Binding the helical face of a Paenibacillus DUF5405 protein

The DUF5405 domain-containing protein from Paenibacillus posed a problem of mixed chemistry. Its helices presented leucines and valines interspersed with lysines, flanked by a loop and a strand with exposed backbone. A partner had to cover the nonpolar surface without stranding charges or hydrogen-bonding groups away from water. Every structure and binding effect described here was computed, and none was measured.

Target sequence: MKVEIEPNLFIESDTHGYQVVKYTGYRFDKKLNRDVETYNVLANFQTVKGCAKWISLSLKVKESTAATLKELVQDVKRIEKYIENKINF

Starting minibinder: SEEFFEKFVEMLEEVDKEKDEKKQKEKLKKALDFAADYMSPAKKKEIKELAKGQGFLGILAMVKRTFLILAKQYGVSPEIEKRFDEAIQRILQ

Folding the sequences together gives this model.
């Protein structure tokens, strides 16, 4: 499973659970003689729901400093549900 | 100020350690109340009223926003900021 939530931000499954991954670009790999994608693993969870909660907190709480606390709380819940529905869990 | 952030993060680390969901939410509310005392009176009142009707995720969002506001206003060490982020991640497991 690999689902884009916003540009370059993905939820990806692995053997042990799920990762929140941010893709950061490309670099030339001399050993492979080609460009390879660069990325950061931002968080790990056992459930997609954990990933959704973490992304909701990371995106809206930081970017919504001008919003009221009521709007913040509502937006976090809405984004969590959006992510869960996009992944069908 | 450094003492405030240290205590705030310690309270969140205690929330993570709590296994009972009801007690965990109560500890999270206490952490929010502690931080709210460092906000303006108007903001403190808003936090206390809104928290009454919120589930765990909503209270956690309020905690994170309160931390970020105070961290921007007063500055916080990268070490404390990292501890805060790690506590949030563990709480969400």
């Amino acid at each position: 499973m690999k689902v884009e939530i916003e540009p370059n931000l993905f939820i990806e499954s692995d053997t042990h659970g799920y990762q929140v991954v941010k893709y950061t670009g490309y670099r030339f790999d001399k050993k492979l003689n080609r460009d390879v994608e660069t990325y950061n693993v931002l968080a790990n969870f056992q459930t997609v729901k954990g990933c959704a909660k973490w992304i909701s907190l990371s995106l809206k709480v930081k970017e919504s400093t001008a919003a009221t606390l009521k709007e913040l709380v509502q937006d976090v819940k809405r984004i969590e549900k959006y992510i869960e529905n996009k992944i069908n869990f | 100020s450094e003492e405030f952030f240290e205590k705030f993060v310690e309270m969140l680390e205690e929330v993570d350690k709590e296994k009972d969901e009801k007690k965990q939410k109560e500890k999270l509310k206490k952490a929010l109340d502690f931080a709210a005392d460092y906000m303006s009176p108007a903001k403190k009142k808003e936090i206390k009223e809104l928290a009454k009707g919120q589930g765990f995720l909503g209270i956690l969002a309020m905690v994170k926003r309160t931390f970020l506001i105070l961290a921007k206003q007063y500055g916080v060490s990268p070490e404390i900021e990292k501890r805060f982020d790690e506590a949030i991640q563990r709480i969400l497991q």

The binder laid its fourth helix against the target's helices, with its third helix and its C-terminal end on either side. All swaps were made in the binder. Each variant was built from and compared with the reference, the best design up to that point, which was initially the starting sequence.

The first variant was L60Q+Q89L. Binder L60 had rested on target L57, and binder Q89 on target A43. The pair was predicted to diminish binding, and no reliable docked arrangement emerged. A polar amide may have been a poor partner for the target's leucine, although this variant could not separate the two swaps.

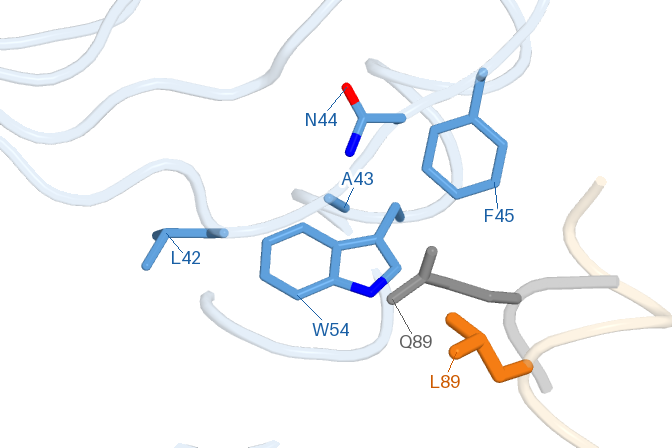
Q89L is shown near target A43, N44, F45 and W54, with the old side chain gray, the new one orange and target residues blue. The close-ups each come from a single predicted structure, whose polar contacts are dashed; the text goes by what most predictions agree on, which may be fewer bonds.

L68I altered a leucine that lay against target V61. It scored level with the reference and was not kept. Isoleucine touched the same valine, suggesting that either branching pattern served this contact.

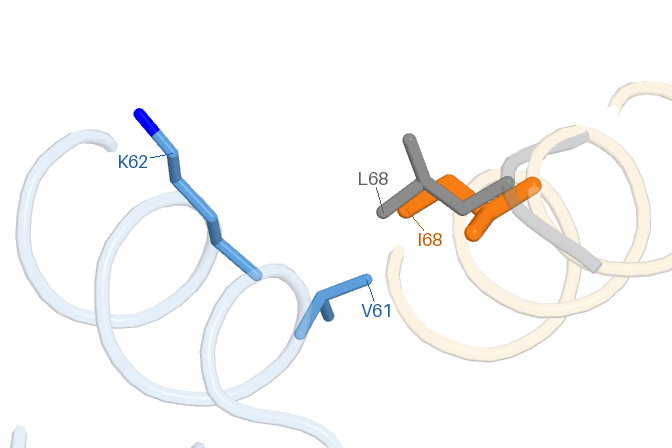
L68I is shown beside target V61 and K62.

A61P replaced an alanine in the fourth helix that touched target V76. This variant was predicted to bind far worse, and its placement on the target was uncertain. Proline lacks the amide hydrogen needed for helical hydrogen bonding, so it probably distorted the helix carrying much of the interface.

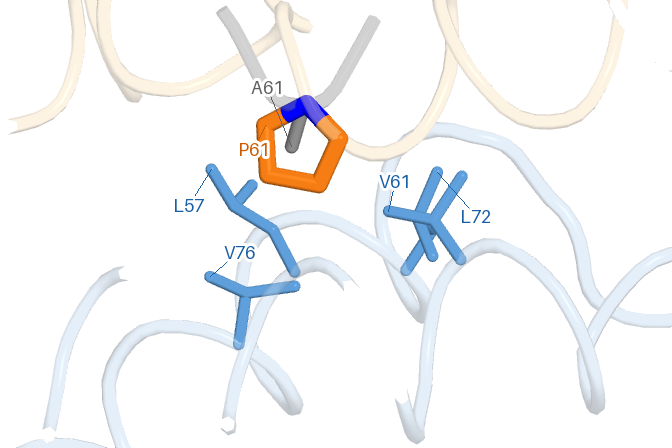
A61P, laid onto the earlier design's pose, is shown with target L57, V61, L72 and V76.

L60V shortened the leucine that met target L57. Predicted affinity was essentially unchanged, and the reference stayed. Valine preserved the contact, so a smaller hydrophobe seemed adequate. Elsewhere, gains and losses may have canceled: binder E21 formed salt bridges with target K49 and K53, for example, while binder L57 left target V76 and binder K64 left target V61.

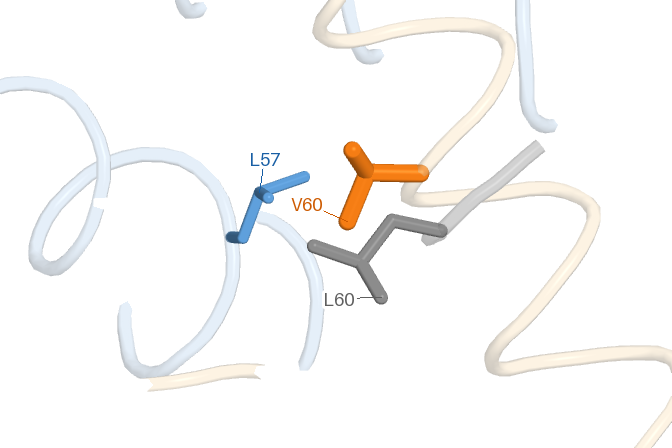
L60V is shown next to target L57.

In I47S+Q93W, the original isoleucine had leaned on target L69, while the terminal glutamine had hydrogen-bonded to the backbone of target N44 and lain against F45. The combination was expected to reduce affinity sharply. No dependable complex was modelled. Serine would have offered little nonpolar cover and tryptophan could not have reproduced the glutamine's amide, so either might have been responsible.

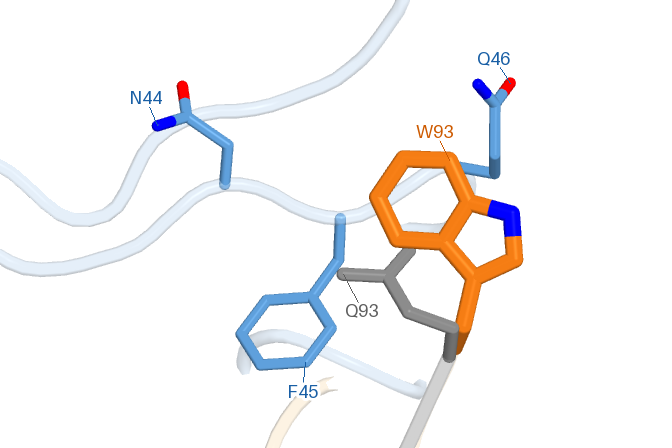
Q93W is shown with target N44, F45 and Q46.

G58Y+R65F introduced two aromatic rings. Binder G58 had only grazed target V73, whereas binder R65 had hydrogen-bonded to the backbone of target S64, T65 and A67 and pressed against T65, L69 and L72. The variant scored far below the reference, with no well-defined binding mode. Phenylalanine could not supply arginine's hydrogen bonds, a plausible cause, though the tyrosine's share was unknown.

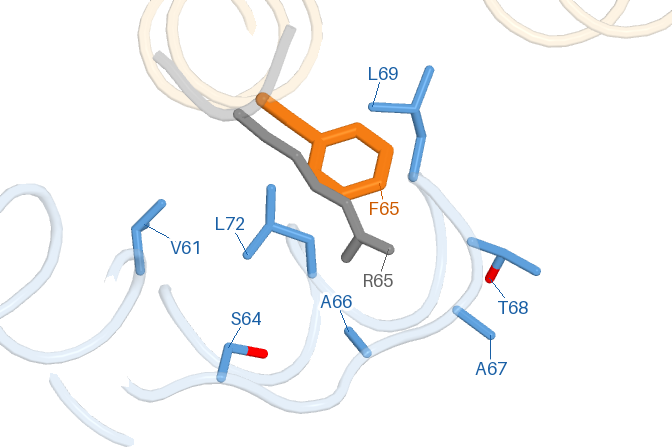
R65F is shown among target V61, S64, A66, A67, L69 and L72.

L57I+A61P changed the binder leucine that spanned target K53, L57 and V76, along with the alanine on V76. A large drop in binding was predicted, and the docking was again unresolved. Proline alone had done similar damage, so little could be learned about the isoleucine.

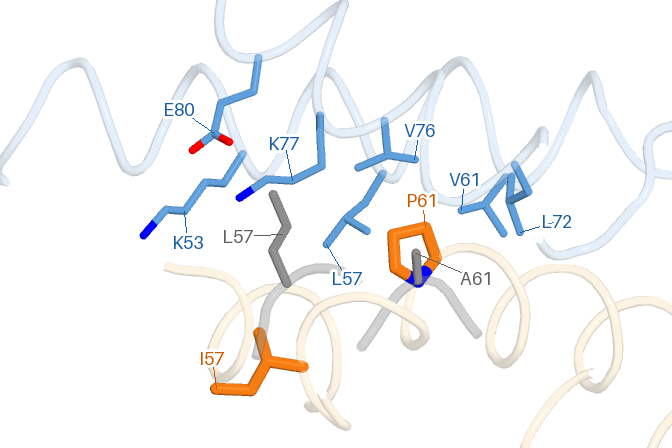
L57I+A61P, laid onto the earlier design's pose, is shown with target K53, L57, V61, L72 and V76.

M62R+R65A replaced the methionine on target V73 and the arginine bonded to the target's loop. It was predicted to bind much worse, and no trustworthy pose was found. The new arginine would have brought charge to a nonpolar contact, while alanine could not have reached the loop backbone. Either cost, or both, could have explained the result.

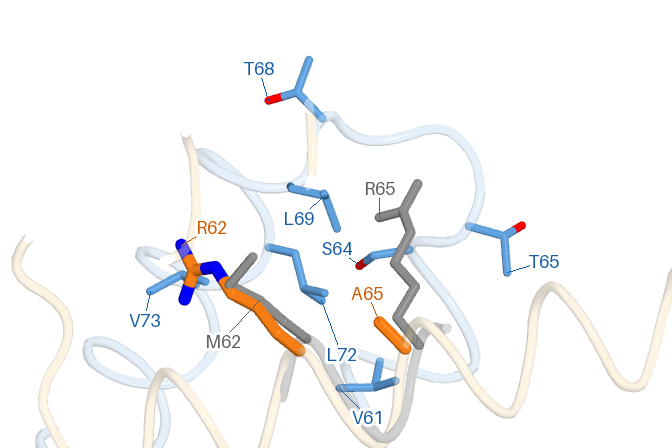
M62R+R65A, laid onto the earlier design's pose, is shown with target S64, T65, L69, L72 and V73.

Q54K+L92V involved a loop glutamine touching target V73 and a leucine nestled among target F45, K53, W54 and L57. This pair scored well below the reference and left the binder's position in doubt. Valine may have been too short for the aromatic niche, and an added lysine may have been repelled by the target's own lysines.

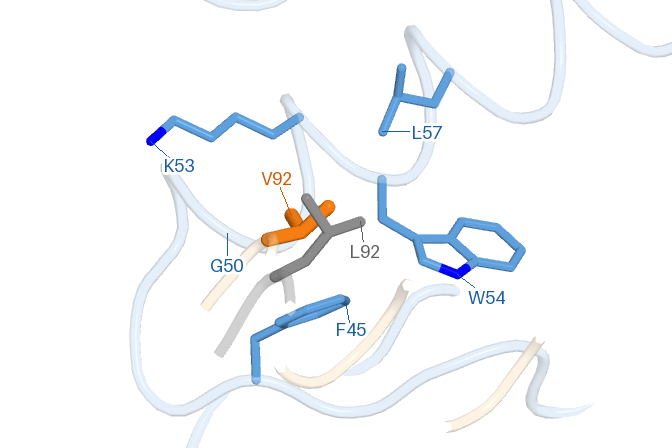
L92V is shown with target F45, G50, K53, W54 and L57.

L57F+K64Q returned to the binder leucine on target K53, L57 and V76, and also changed the lysine that lay on target V61. Together the swaps were predicted to boost binding greatly, and the variant became the reference. Phenylalanine kept the leucine's partners and extended to target S56 and E80. Glutamine hydrogen-bonded to the backbone of target L57 and contacted L57 and K62. Binder R65 also shifted, gaining backbone bonds to target V61 and A66 and giving up A67. Broader coverage by the ring and removal of a positive charge near target K62 were both plausible contributors, but neither swap was tested alone.

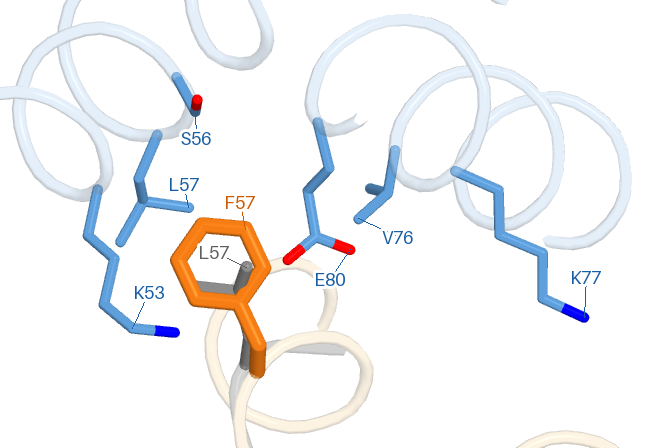
L57F is shown against target K53, S56, L57, V76, K77 and E80.

Q54E exchanged the amide touching target V73 for a carboxylate. It was expected to enhance affinity and was carried forward. Glutamate retained the V73 contact and formed a salt bridge with target K77, while binder E46 now bonded to the backbone of both target L69 and K70. Because the side chain's size hardly changed, charge pairing was the likely reason, consistent with the poor showing of the earlier variant that put lysine here.

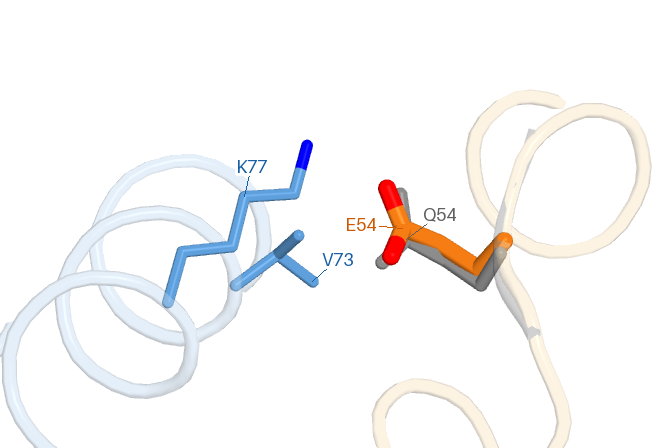
Q54E is shown beside target V73 and K77.

E46G+I47L altered neighbors in the third helix. Both had touched target L69, and the glutamate had supplied the backbone bonds to L69 and K70. The variant was predicted to diminish binding severely. Leucine still met L69, but glycine made no lasting contact, and binder E54 and Q64 lost their packing on target V73 and K62, respectively. The missing hydrogen bonds and glycine's weak helix preference offered the readiest explanation, without ruling out a cost from leucine.

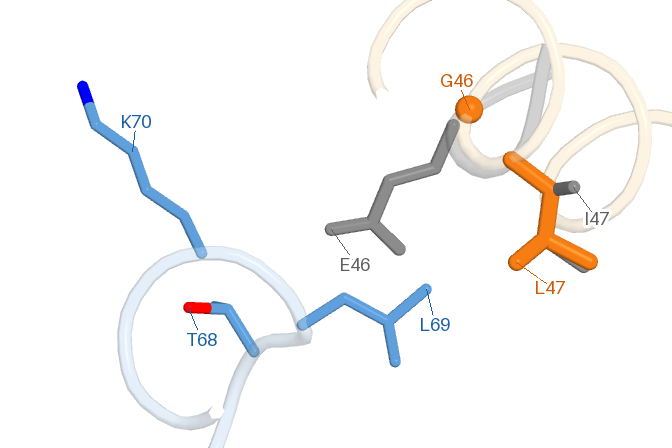
E46G+I47L is shown near target T68, L69 and K70.

L60A+A61D changed the leucine on target L57 and an alanine that, in this reference, only brushed target L57, V61, L72 and V76. It scored far below the reference, and the model could not settle on a complex. Aspartate would have put a charge among hydrophobic side chains, and alanine at position 60 may have removed cover that valine had still provided.

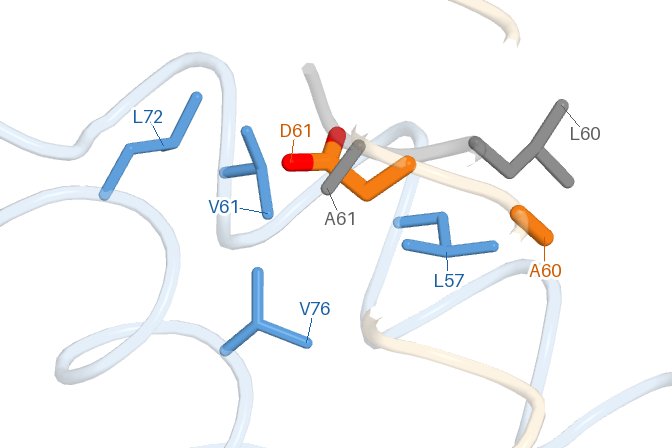
L60A+A61D is shown with target L57, V61, L72 and V76.

G58I+M62I placed isoleucines at a glycine with no persistent target contact and at the methionine on target V73. This variant was predicted to bind better and took over as the reference. Binder I58 reached target V73, V76 and K77, and binder I62 maintained the V73 contact. Binder D85 gained a salt bridge with target K62, while binder E54 slipped off V73. Filling the space beside the glycine probably helped, though the swaps were not separated. The earlier variant with tyrosine at position 58 had also lost R65, so it did not establish a size limit.

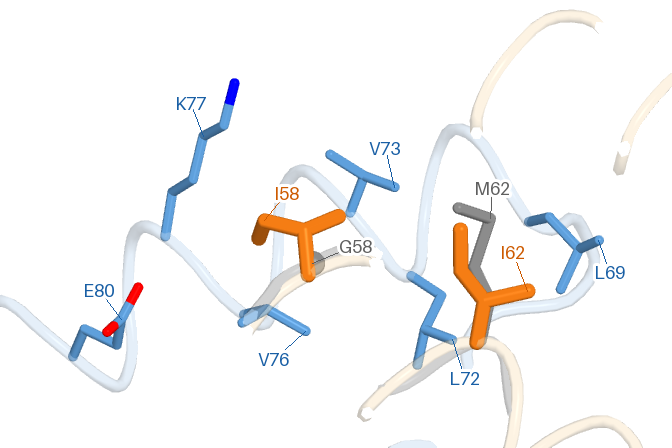
G58I+M62I is shown against target L69, L72, V73, V76 and K77.

Q89L was then tried alone, on a glutamine that by now touched target F45 and W54. No appreciable change in affinity was expected, and the swap was not retained. Leucine contacted only W54, so its greater hydrophobicity apparently bought nothing. This pointed toward L60Q as the liability in the first variant, although the background had since changed.

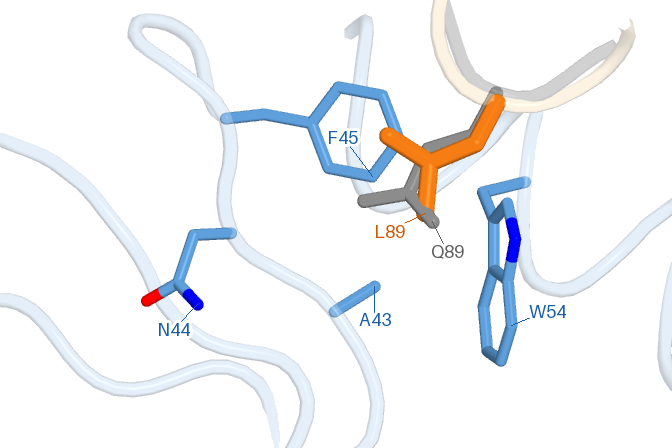
Q89L is shown with target A43, N44, F45 and W54.

Q64W+R65S replaced two hydrogen-bond donors. The glutamine had bonded to the backbone of target L57 and touched L57 and K62; the arginine had bonded to the backbone of target V61, S64 and A66 and lain on L69 and L72. The pair was predicted to reduce affinity substantially. Tryptophan spread over target L57, S58, V61 and K62, but serine scarcely reached the target, and the backbone bonds from both positions vanished, as did those from binder E46. Added packing seemingly could not replace this polar network. Every variant lacking R65 had fared badly, though each carried a second swap.

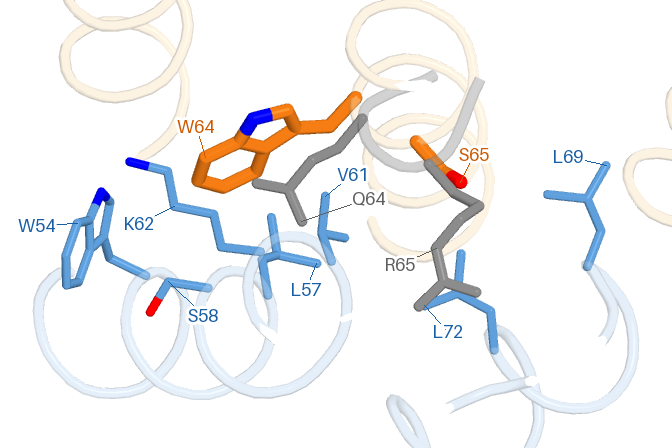
Q64W+R65S is shown with target L57, S58, V61, K62, L69 and L72.

K43I+Q93F changed a lysine resting on target L69 and the glutamine that bonded to the backbone of target N44 and touched F45. Binding was predicted to be much worse. Isoleucine made only glancing contact with L69, and phenylalanine lay on target F45 and Q46 without the hydrogen bond. Lysine's reach and glutamine's amide may both have mattered.

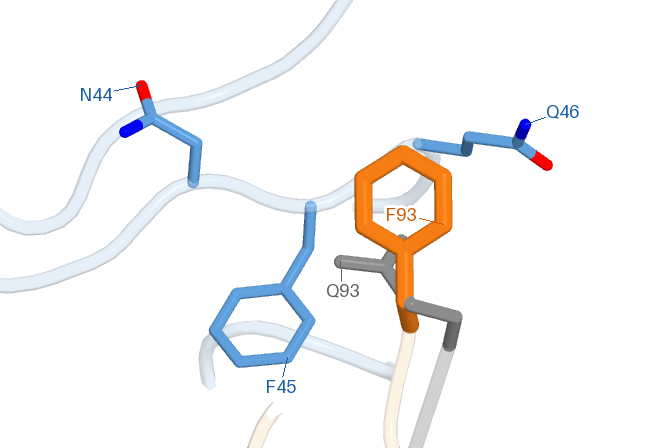
Q93F is shown beside target N44, F45 and Q46.

L92M+Q93Y altered the leucine on target K53, W54 and L57 and that same terminal glutamine. It scored far below the reference. Methionine kept the leucine's partners and tyrosine touched target F45, but the N44 bond disappeared, along with bonds from binder E46 to target K70 and from binder Q64 to target L57. Loss of the N44 bond was a plausible thread linking the aromatic swaps at position 93, although none was isolated and flexible methionine might have added a cost.

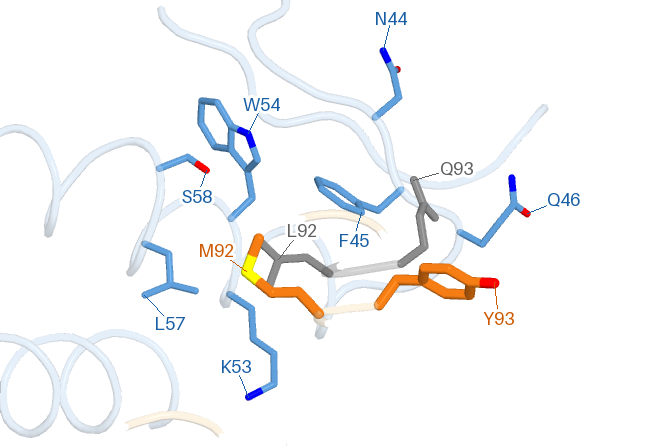
L92M+Q93Y is shown with target N44, F45, K53, W54 and L57.

The best design overall carried Q54E+L57F+G58I+M62I+K64Q. It was predicted to bind far better than the starting minibinder, with a confidently modelled interface.

Final sequence: SEEFFEKFVEMLEEVDKEKDEKKQKEKLKKALDFAADYMSPAKKKEIKELAKGEGFFIILAIVQRTFLILAKQYGVSPEIEKRFDEAIQRILQ

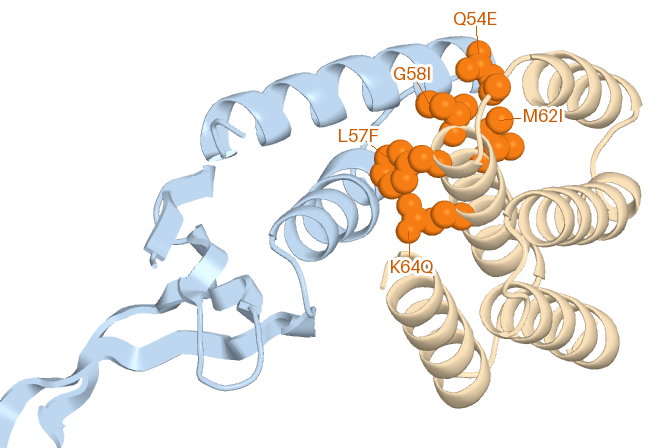
The whole final complex is shown with the target pale blue, the binder pale orange and the side chains that differ from the start as orange spheres.

The predictions favored a nonpolar center on the binder's fourth helix: phenylalanine at 57 across target K53, L57 and V76, isoleucines at 58 and 62 over target V73, leucine or valine at 60, and a small alanine at 61. On the flanks, binder K43, I47 and L50 covered target L69, and binder L92 sat against target W54. Binder positions 68 and 89 tolerated the hydrophobic swaps tried, without benefit.

Around that center, the predictions favored polar side chains with specific partners. Binder E46, Q64, R65 and Q93 bonded to the target's backbone, while binder E54 and D85 paired with target K77 and K62. Proline at 61 was the clearest thing to avoid. Evidence from paired swaps also argued against polar or charged residues at binder positions 60 to 62, shorter side chains at 47 and 92, lysine at 54, and trading a backbone hydrogen bond for aromatic bulk.